# Nanobody variants against a FeoA-like protein

The target was the ferrous iron transporter FeoA-like domain-containing protein from Sphingomonadales.

Target sequence: MTLDLLPIDQRARIVAVDWNALVPEEARRLRALGLEEGATVSVSHRGVAGGRDPIAIAIGRMTIAVRRAHAIAMEVSPL

Starting nanobody, numbered sequentially along the chain: DVQLVESGGGLVQPGGSLRLSCAASGFVHSLQTMGWFRQAPGKEREFIGAIIVRSGKTYYAVSEKGRFTISRDNSKNTLYLQMNSLRPEDTAVYYCAAAKLVLITFTPHFFKYWGQGTLVTVSS

All structures and outcomes here were computed from predicted complexes, not measured.

## 1. p.Ile104Val

The nanobody mutation p.Ile104Val was predicted to be tolerated, scoring about level with the starting design, which remained the parent. In CDR3, Ile104 lay against the target's helical Glu26, Arg29 and Leu30. The shorter valine lost Glu26 but kept the other contacts, including a backbone hydrogen bond to Arg29, and these apparently sufficed.

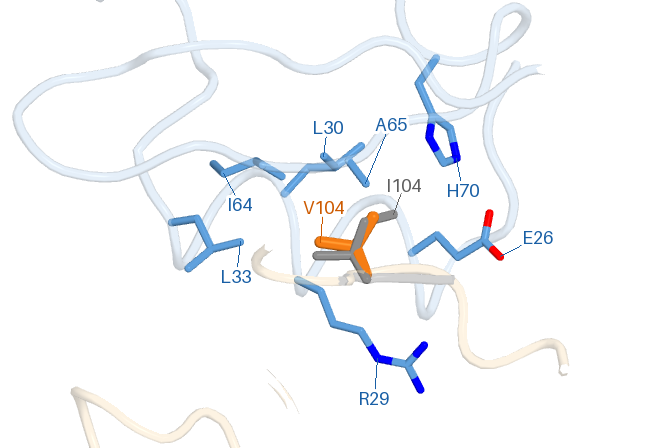
Mutation p.Ile104Val near target Glu26, Arg29 and Leu30, with the old side chain gray, the new orange and target residues blue. Throughout, dashed lines are the polar contacts of just the one model drawn; the text goes by what most predictions agree on, which may be fewer bonds.

## 2. p.Ile52Arg

Predicted affinity was higher with p.Ile52Arg, and this mutant became the parent. The CDR2 isoleucine had made no consistent contact, whereas arginine grazed target Leu33 and Met62. Elsewhere, binder Phe110 gained target Val66 while binder Leu101 lost target Ala56. These small changes did not clearly explain the gain.

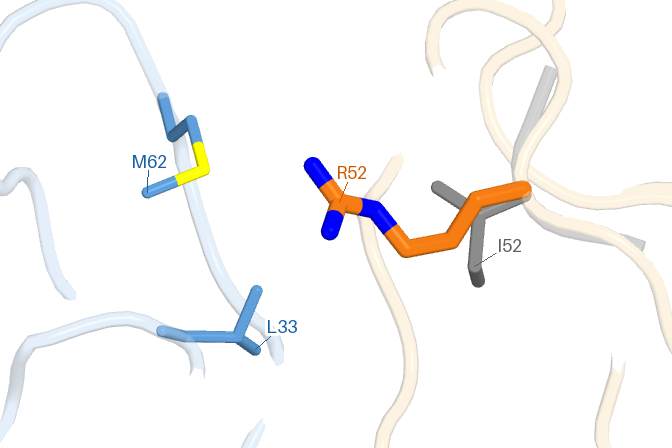
Mutation p.Ile52Arg beside target Leu33 and Met62.

## 3. p.Ile104Asn/p.Phe106Val

By the model, p.Ile104Asn/p.Phe106Val was far less likely to bind than the parent. Both original side chains had rested on target Arg29, and the mutant could not be placed reliably. A polar asparagine and a smaller valine probably removed hydrophobic cover from the helix, though their effects could not be separated.

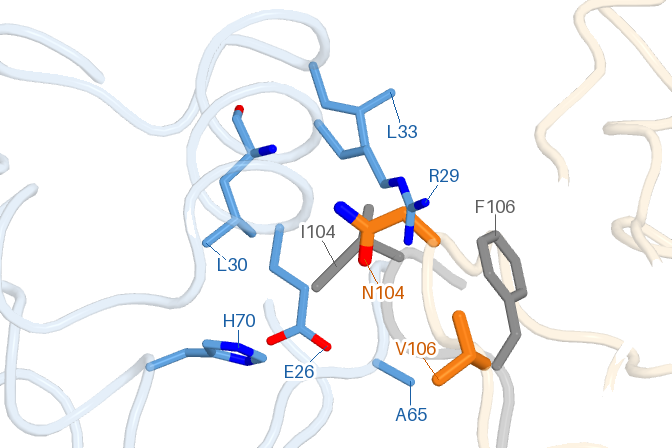
Mutant p.Ile104Asn/p.Phe106Val laid onto the parent's pose, near target Glu26, Arg29 and Leu30.

## 4. p.Arg52Val/p.Phe110Met

The p.Arg52Val/p.Phe110Met mutant scored below the parent. Valine gave up the arginine's light contacts. In CDR3, Phe110 had covered target Asp53, Pro54 and Val66, but methionine kept only Pro54. A broad ring may suit that surface better than a flexible chain, although either mutation could have been responsible.

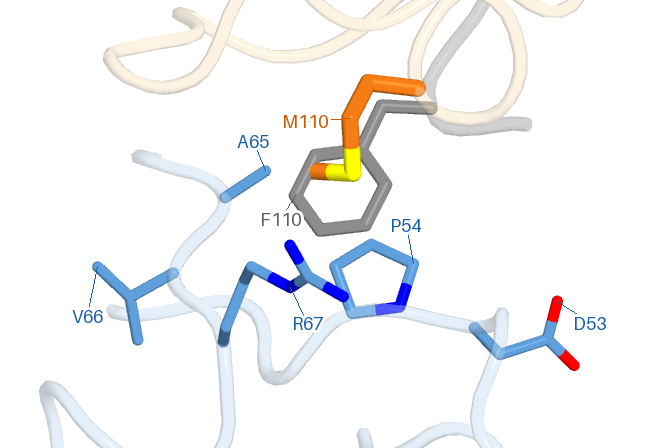
Mutation p.Phe110Met with target Asp53, Pro54 and Val66.

## 5. p.Leu103Gly

The p.Leu103Gly mutation was predicted to be severely damaging. Binder Leu103 had only brushed target Ala65, so its contacts hardly explained why no dependable complex emerged. Glycine may have loosened CDR3 between the residues holding the target's strand and helix.

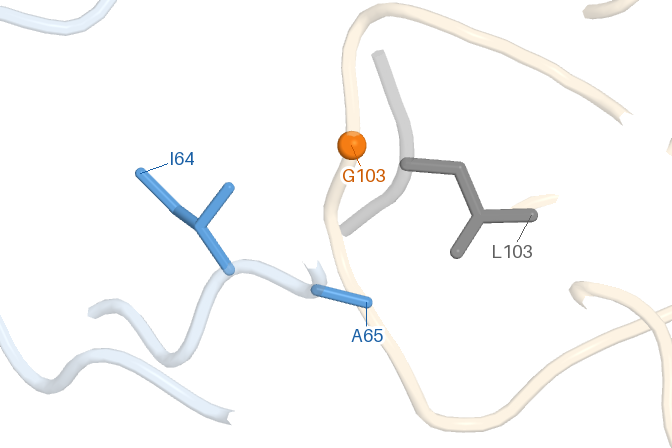
Mutant p.Leu103Gly overlaid on the parent's pose, beside target Ile64 and Ala65.

## 6. p.Thr105Glu/p.Thr107Pro

With p.Thr105Glu/p.Thr107Pro, predicted affinity was much lower. Binder Thr105 had hydrogen-bonded to target Glu26. Glutamate formed a salt bridge with target Arg67 but brought its negative charge close to Glu26, a likely source of repulsion. Proline lost a glancing contact with Arg67 and may have constrained the loop, where Phe106 came off target Arg29.

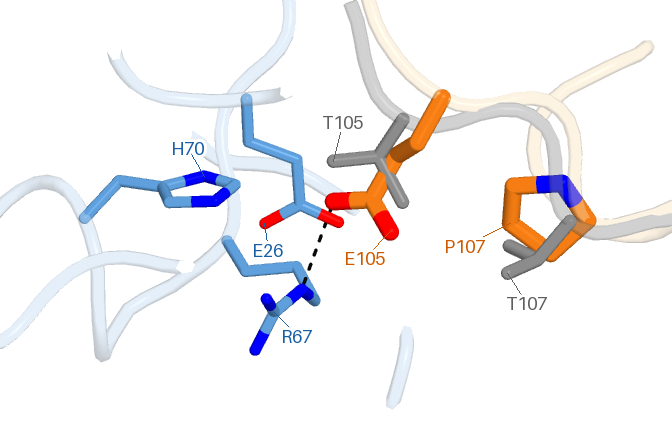
Mutations p.Thr105Glu/p.Thr107Pro near target Glu26, Arg67 and His70.

## 7. p.Lys57Thr/p.Val102Ile

The pair p.Lys57Thr/p.Val102Ile was predicted to improve binding, and both mutations were carried forward. In CDR3, Ile102 kept valine's backbone hydrogen bonds to target Thr63 and Ala65 and its packing against Leu33 and Ile64, while also reaching Met62. Position 57 in CDR2 had no stable contact either way. Better filling of the hydrophobic patch was a plausible cause, but was not tested alone.

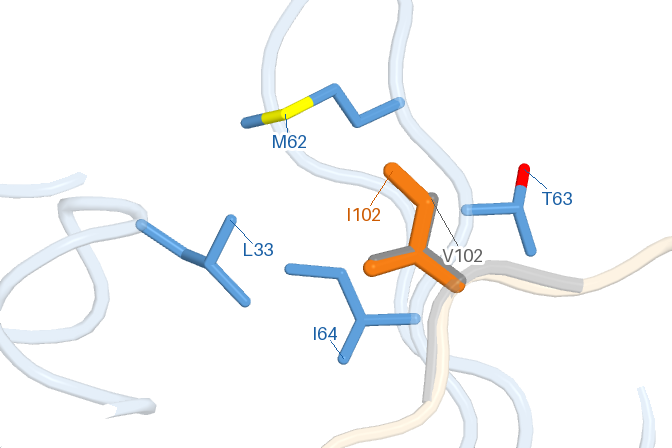
Mutation p.Val102Ile among target Leu33, Met62 and Ile64.

## 8. p.Arg52Glu/p.Thr105Glu

Mutant p.Arg52Glu/p.Thr105Glu scored far below the new parent. Its placement was uncertain, leaving only the old contacts to interpret. It reversed a charge near target Leu33 and Met62, and replaced target Glu26's hydrogen-bond partner with an acid likely to repel it.

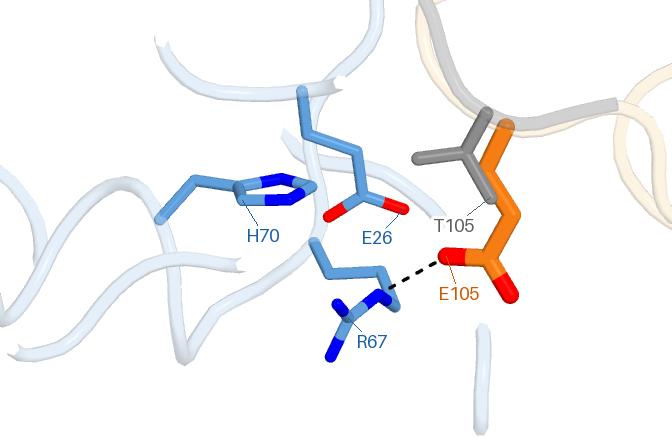
Mutation p.Thr105Glu with target Glu26, Arg67 and His70.

## 9. p.Ile102Met

On its own, p.Ile102Met was predicted to impair binding greatly. Methionine preserved the backbone pairing and the contact with target Ile64, but lost Leu33 and Met62. Hydrophobicity alone therefore seemed insufficient. The beta-branching of valine and isoleucine, which favors an extended backbone and keeps bulk close to it, probably fitted this site better.

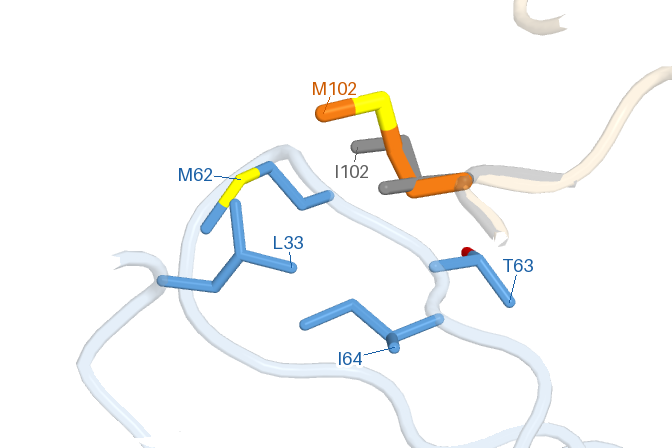
Mutation p.Ile102Met beside target Leu33, Met62 and Ile64.

## 10. p.Arg52Asp/p.Thr105Glu

The model made p.Arg52Asp/p.Thr105Glu much less likely to bind. As with glutamate at binder position 52, no convincing pose was found. Both mutants also swapped the hydroxyl facing target Glu26 for a carboxylate, so neither revealed the separate cost of an acid in CDR2.

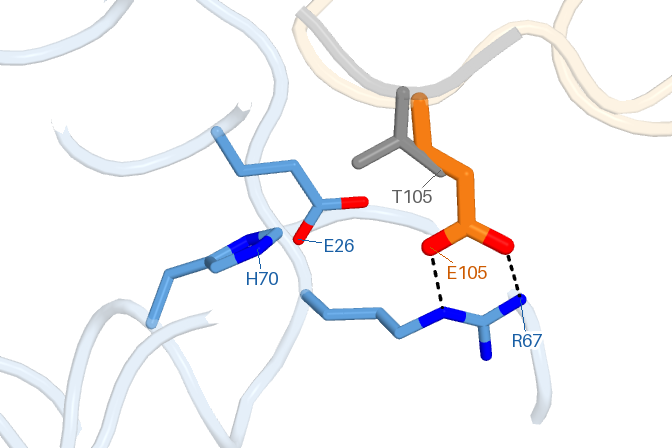
Target Glu26, Arg67 and His70 around mutation p.Thr105Glu.

## 11. p.Leu101Gln/p.Ile104Gln

Predicted affinity was far lower for p.Leu101Gln/p.Ile104Gln. Binder Leu101 had lain across the target strand at Thr63 and Ala65, and Ile104 against the helix. The mutant had no trustworthy placement, perhaps because burying polar amides in place of either leucine or isoleucine was too costly.

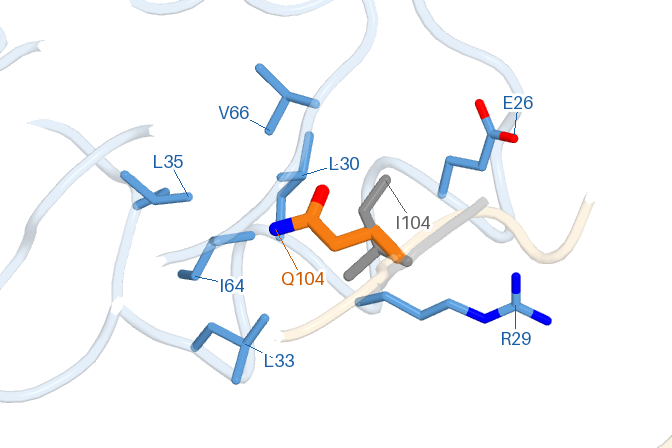
Mutation p.Ile104Gln superposed on the parent's pose, near target Glu26, Arg29 and Leu30.

## 12. p.Thr107Glu/p.Lys112Asp

The p.Thr107Glu/p.Lys112Asp mutant scored above the parent and replaced it. Binder Thr107 had lacked a persistent contact, whereas glutamate formed a salt bridge with target Arg67. Binder Leu101 also regained target Ala56. Position 107 seemed to let an acid reach Arg67 without crowding target Glu26. Position 112, also in CDR3, made no steady contact before or after, but could have contributed indirectly.

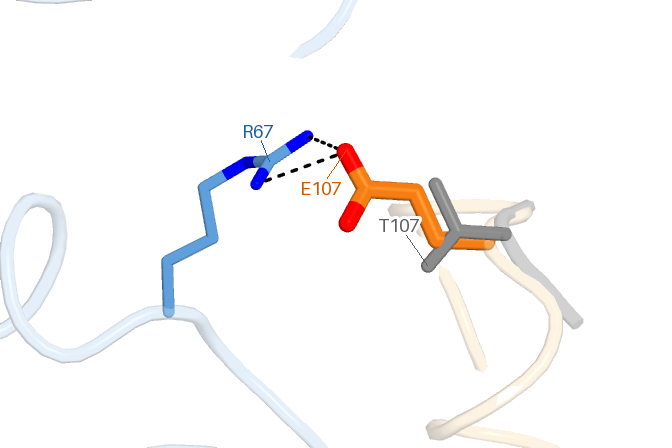
Mutation p.Thr107Glu beside target Arg67.

## 13. p.Thr105His/p.Glu107Pro

Together, p.Thr105His/p.Glu107Pro were predicted to be damaging. Histidine kept the hydrogen bond to target Glu26 and added packing against Glu26 and His70. However, proline removed the salt bridge to target Arg67, and binder Phe106 left target Arg29. Those losses may have outweighed the added contacts.

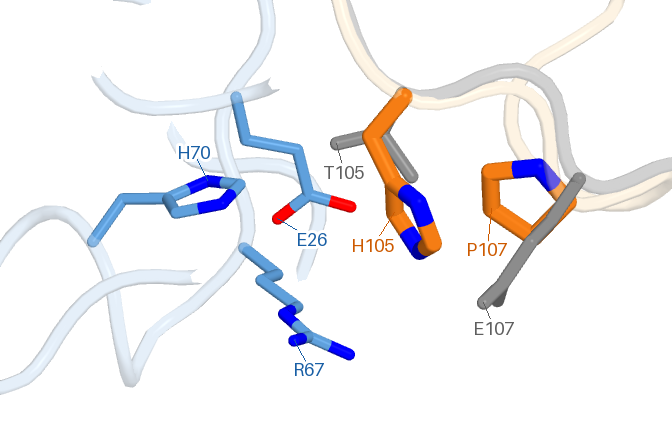
Mutations p.Thr105His/p.Glu107Pro with target Glu26, Arg67 and His70.

## 14. p.Thr105Asp

The single mutant p.Thr105Asp scored far below the parent. Aspartate replaced the hydrogen bond to target Glu26 with a close approach of like charges. It formed a salt bridge with target Arg67, but the pose shifted and binder Glu107 lost its own bridge. An acid at 105 was thus enough for a large predicted penalty, plausibly through repulsion.

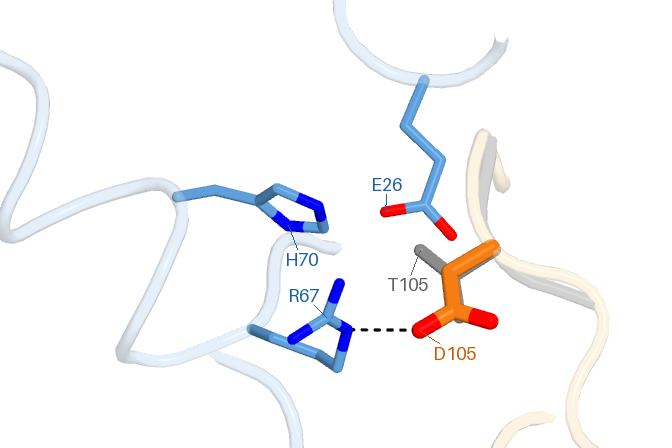
Mutation p.Thr105Asp near target Glu26, Arg67 and His70.

## 15. p.Ile102Leu/p.Leu103Asp

Combining p.Ile102Leu/p.Leu103Asp was predicted to impair binding severely. The parent's residues had lain along the target strand from Met62 to Ala65, but the mutant's position could not be established. Losing the beta-branch at 102, putting a charge at 103, or both may have unsettled that pairing.

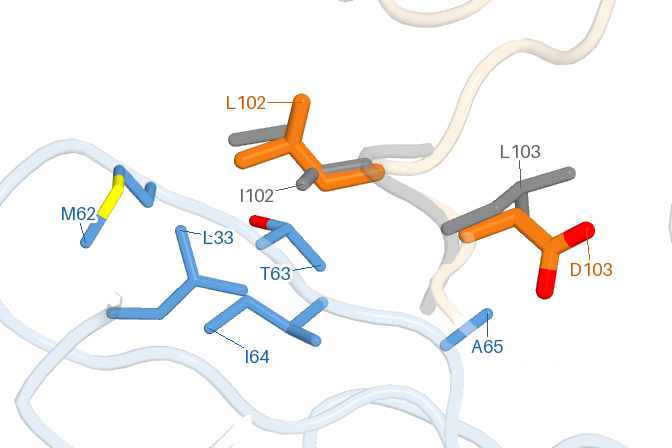
Mutant p.Ile102Leu/p.Leu103Asp laid onto the parent's pose, along target Met62 to Ala65.

## 16. p.Tyr59Phe/p.Phe106Val

For p.Tyr59Phe/p.Phe106Val, predicted affinity was much lower. In CDR2, Phe59 still leaned on target Arg29 without tyrosine's hydroxyl, whereas Val106 in CDR3 scarcely reached it. New contacts, including binder Val62 against target Glu25, did not compensate. Losing the ring at 106 seemed the likelier cause, though no mutant isolated it.

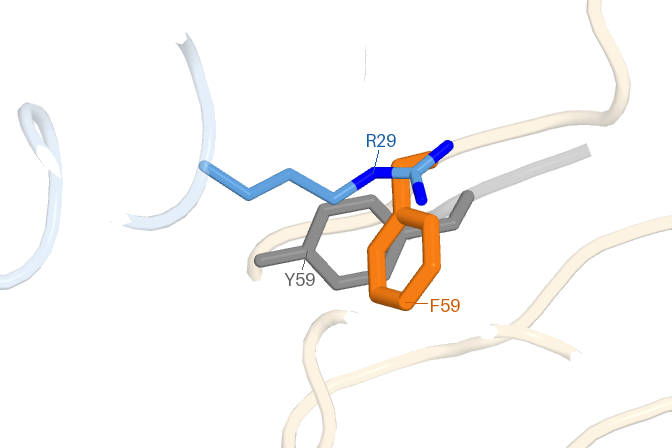
Mutation p.Tyr59Phe beside target Arg29.

## 17. p.Thr105Glu/p.Glu107Pro

The p.Thr105Glu/p.Glu107Pro mutant was far less likely to bind, by the model. The salt bridge with target Arg67 moved from binder position 107 to 105, where the acid sat close to target Glu26. Binder Phe106 and Phe110 both lost packing as well. Apparently the bridge could not offset those costs.

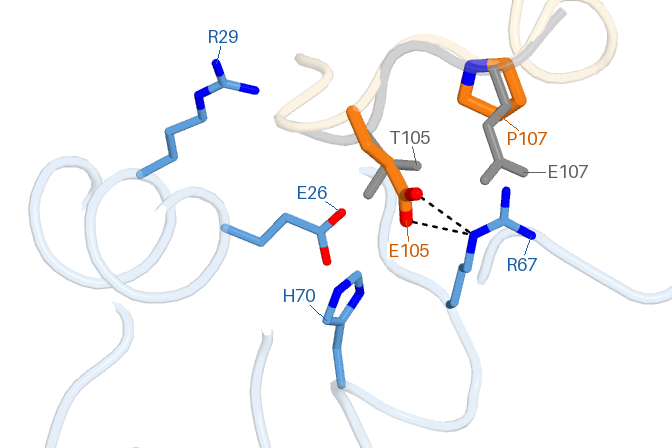
Mutations p.Thr105Glu/p.Glu107Pro near target Glu26, Arg29 and Arg67.

## 18. p.Thr105Leu

The p.Thr105Leu mutant scored below the parent. Leucine packed against target Glu26, Arg67 and His70 but could not supply threonine's hydrogen bond, and binder Ile104 lost touch with Glu26. A small hydroxyl-bearing side chain seemed to suit this polar site better than added bulk.

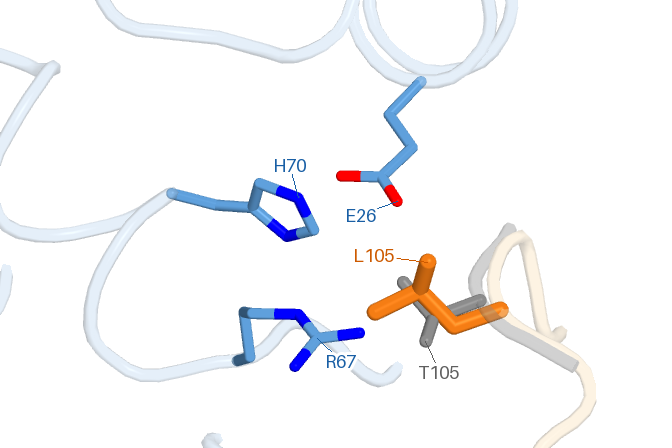
Mutation p.Thr105Leu among target Glu26, Arg67 and His70.

## What the predictions favor

The best design was mutant 12, carrying p.Ile52Arg/p.Lys57Thr/p.Val102Ile/p.Thr107Glu/p.Lys112Asp. It scored far above the start, and its interface was confidently predicted.

Final sequence: DVQLVESGGGLVQPGGSLRLSCAASGFVHSLQTMGWFRQAPGKEREFIGAIRVRSGTTYYAVSEKGRFTISRDNSKNTLYLQMNSLRPEDTAVYYCAAAKLILITFEPHFFDYWGQGTLVTVSS

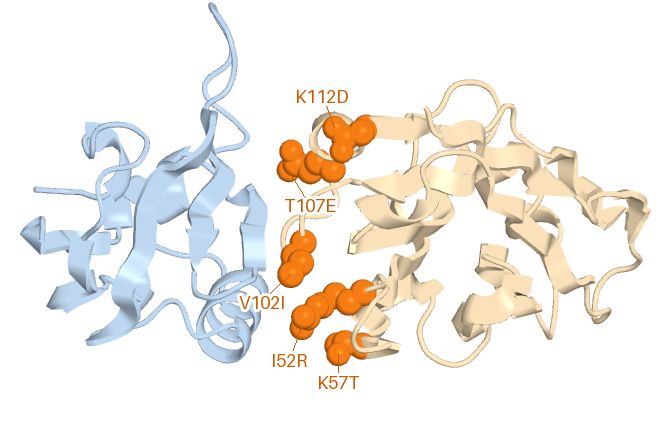
The final complex, with the target pale blue, the binder pale orange and side chains differing from the start as orange spheres.

The predictions favored a CDR3 that paired its backbone with target Thr63 and Ala65 through a beta-branched residue at 102, isoleucine in the best design, flanked by leucines. Against the target helix, they favored isoleucine or valine at binder position 104, with aromatic rings at 59 and 106 covering target Arg29. Binder Phe110 covered the surface around target Pro54 and Val66, and arginine was preferred to isoleucine at binder position 52 for unclear reasons.

Polar groups needed careful placement: threonine at 105 to hydrogen-bond with target Glu26, and glutamate at 107 to meet target Arg67. The clearest things to avoid were an acid at 105, methionine at 102 and glycine at 103, with leucine at 105 less costly. Polar residues at 101 or 104, valine at 106 and proline at 107 also looked unfavorable, though only on the evidence of paired mutations.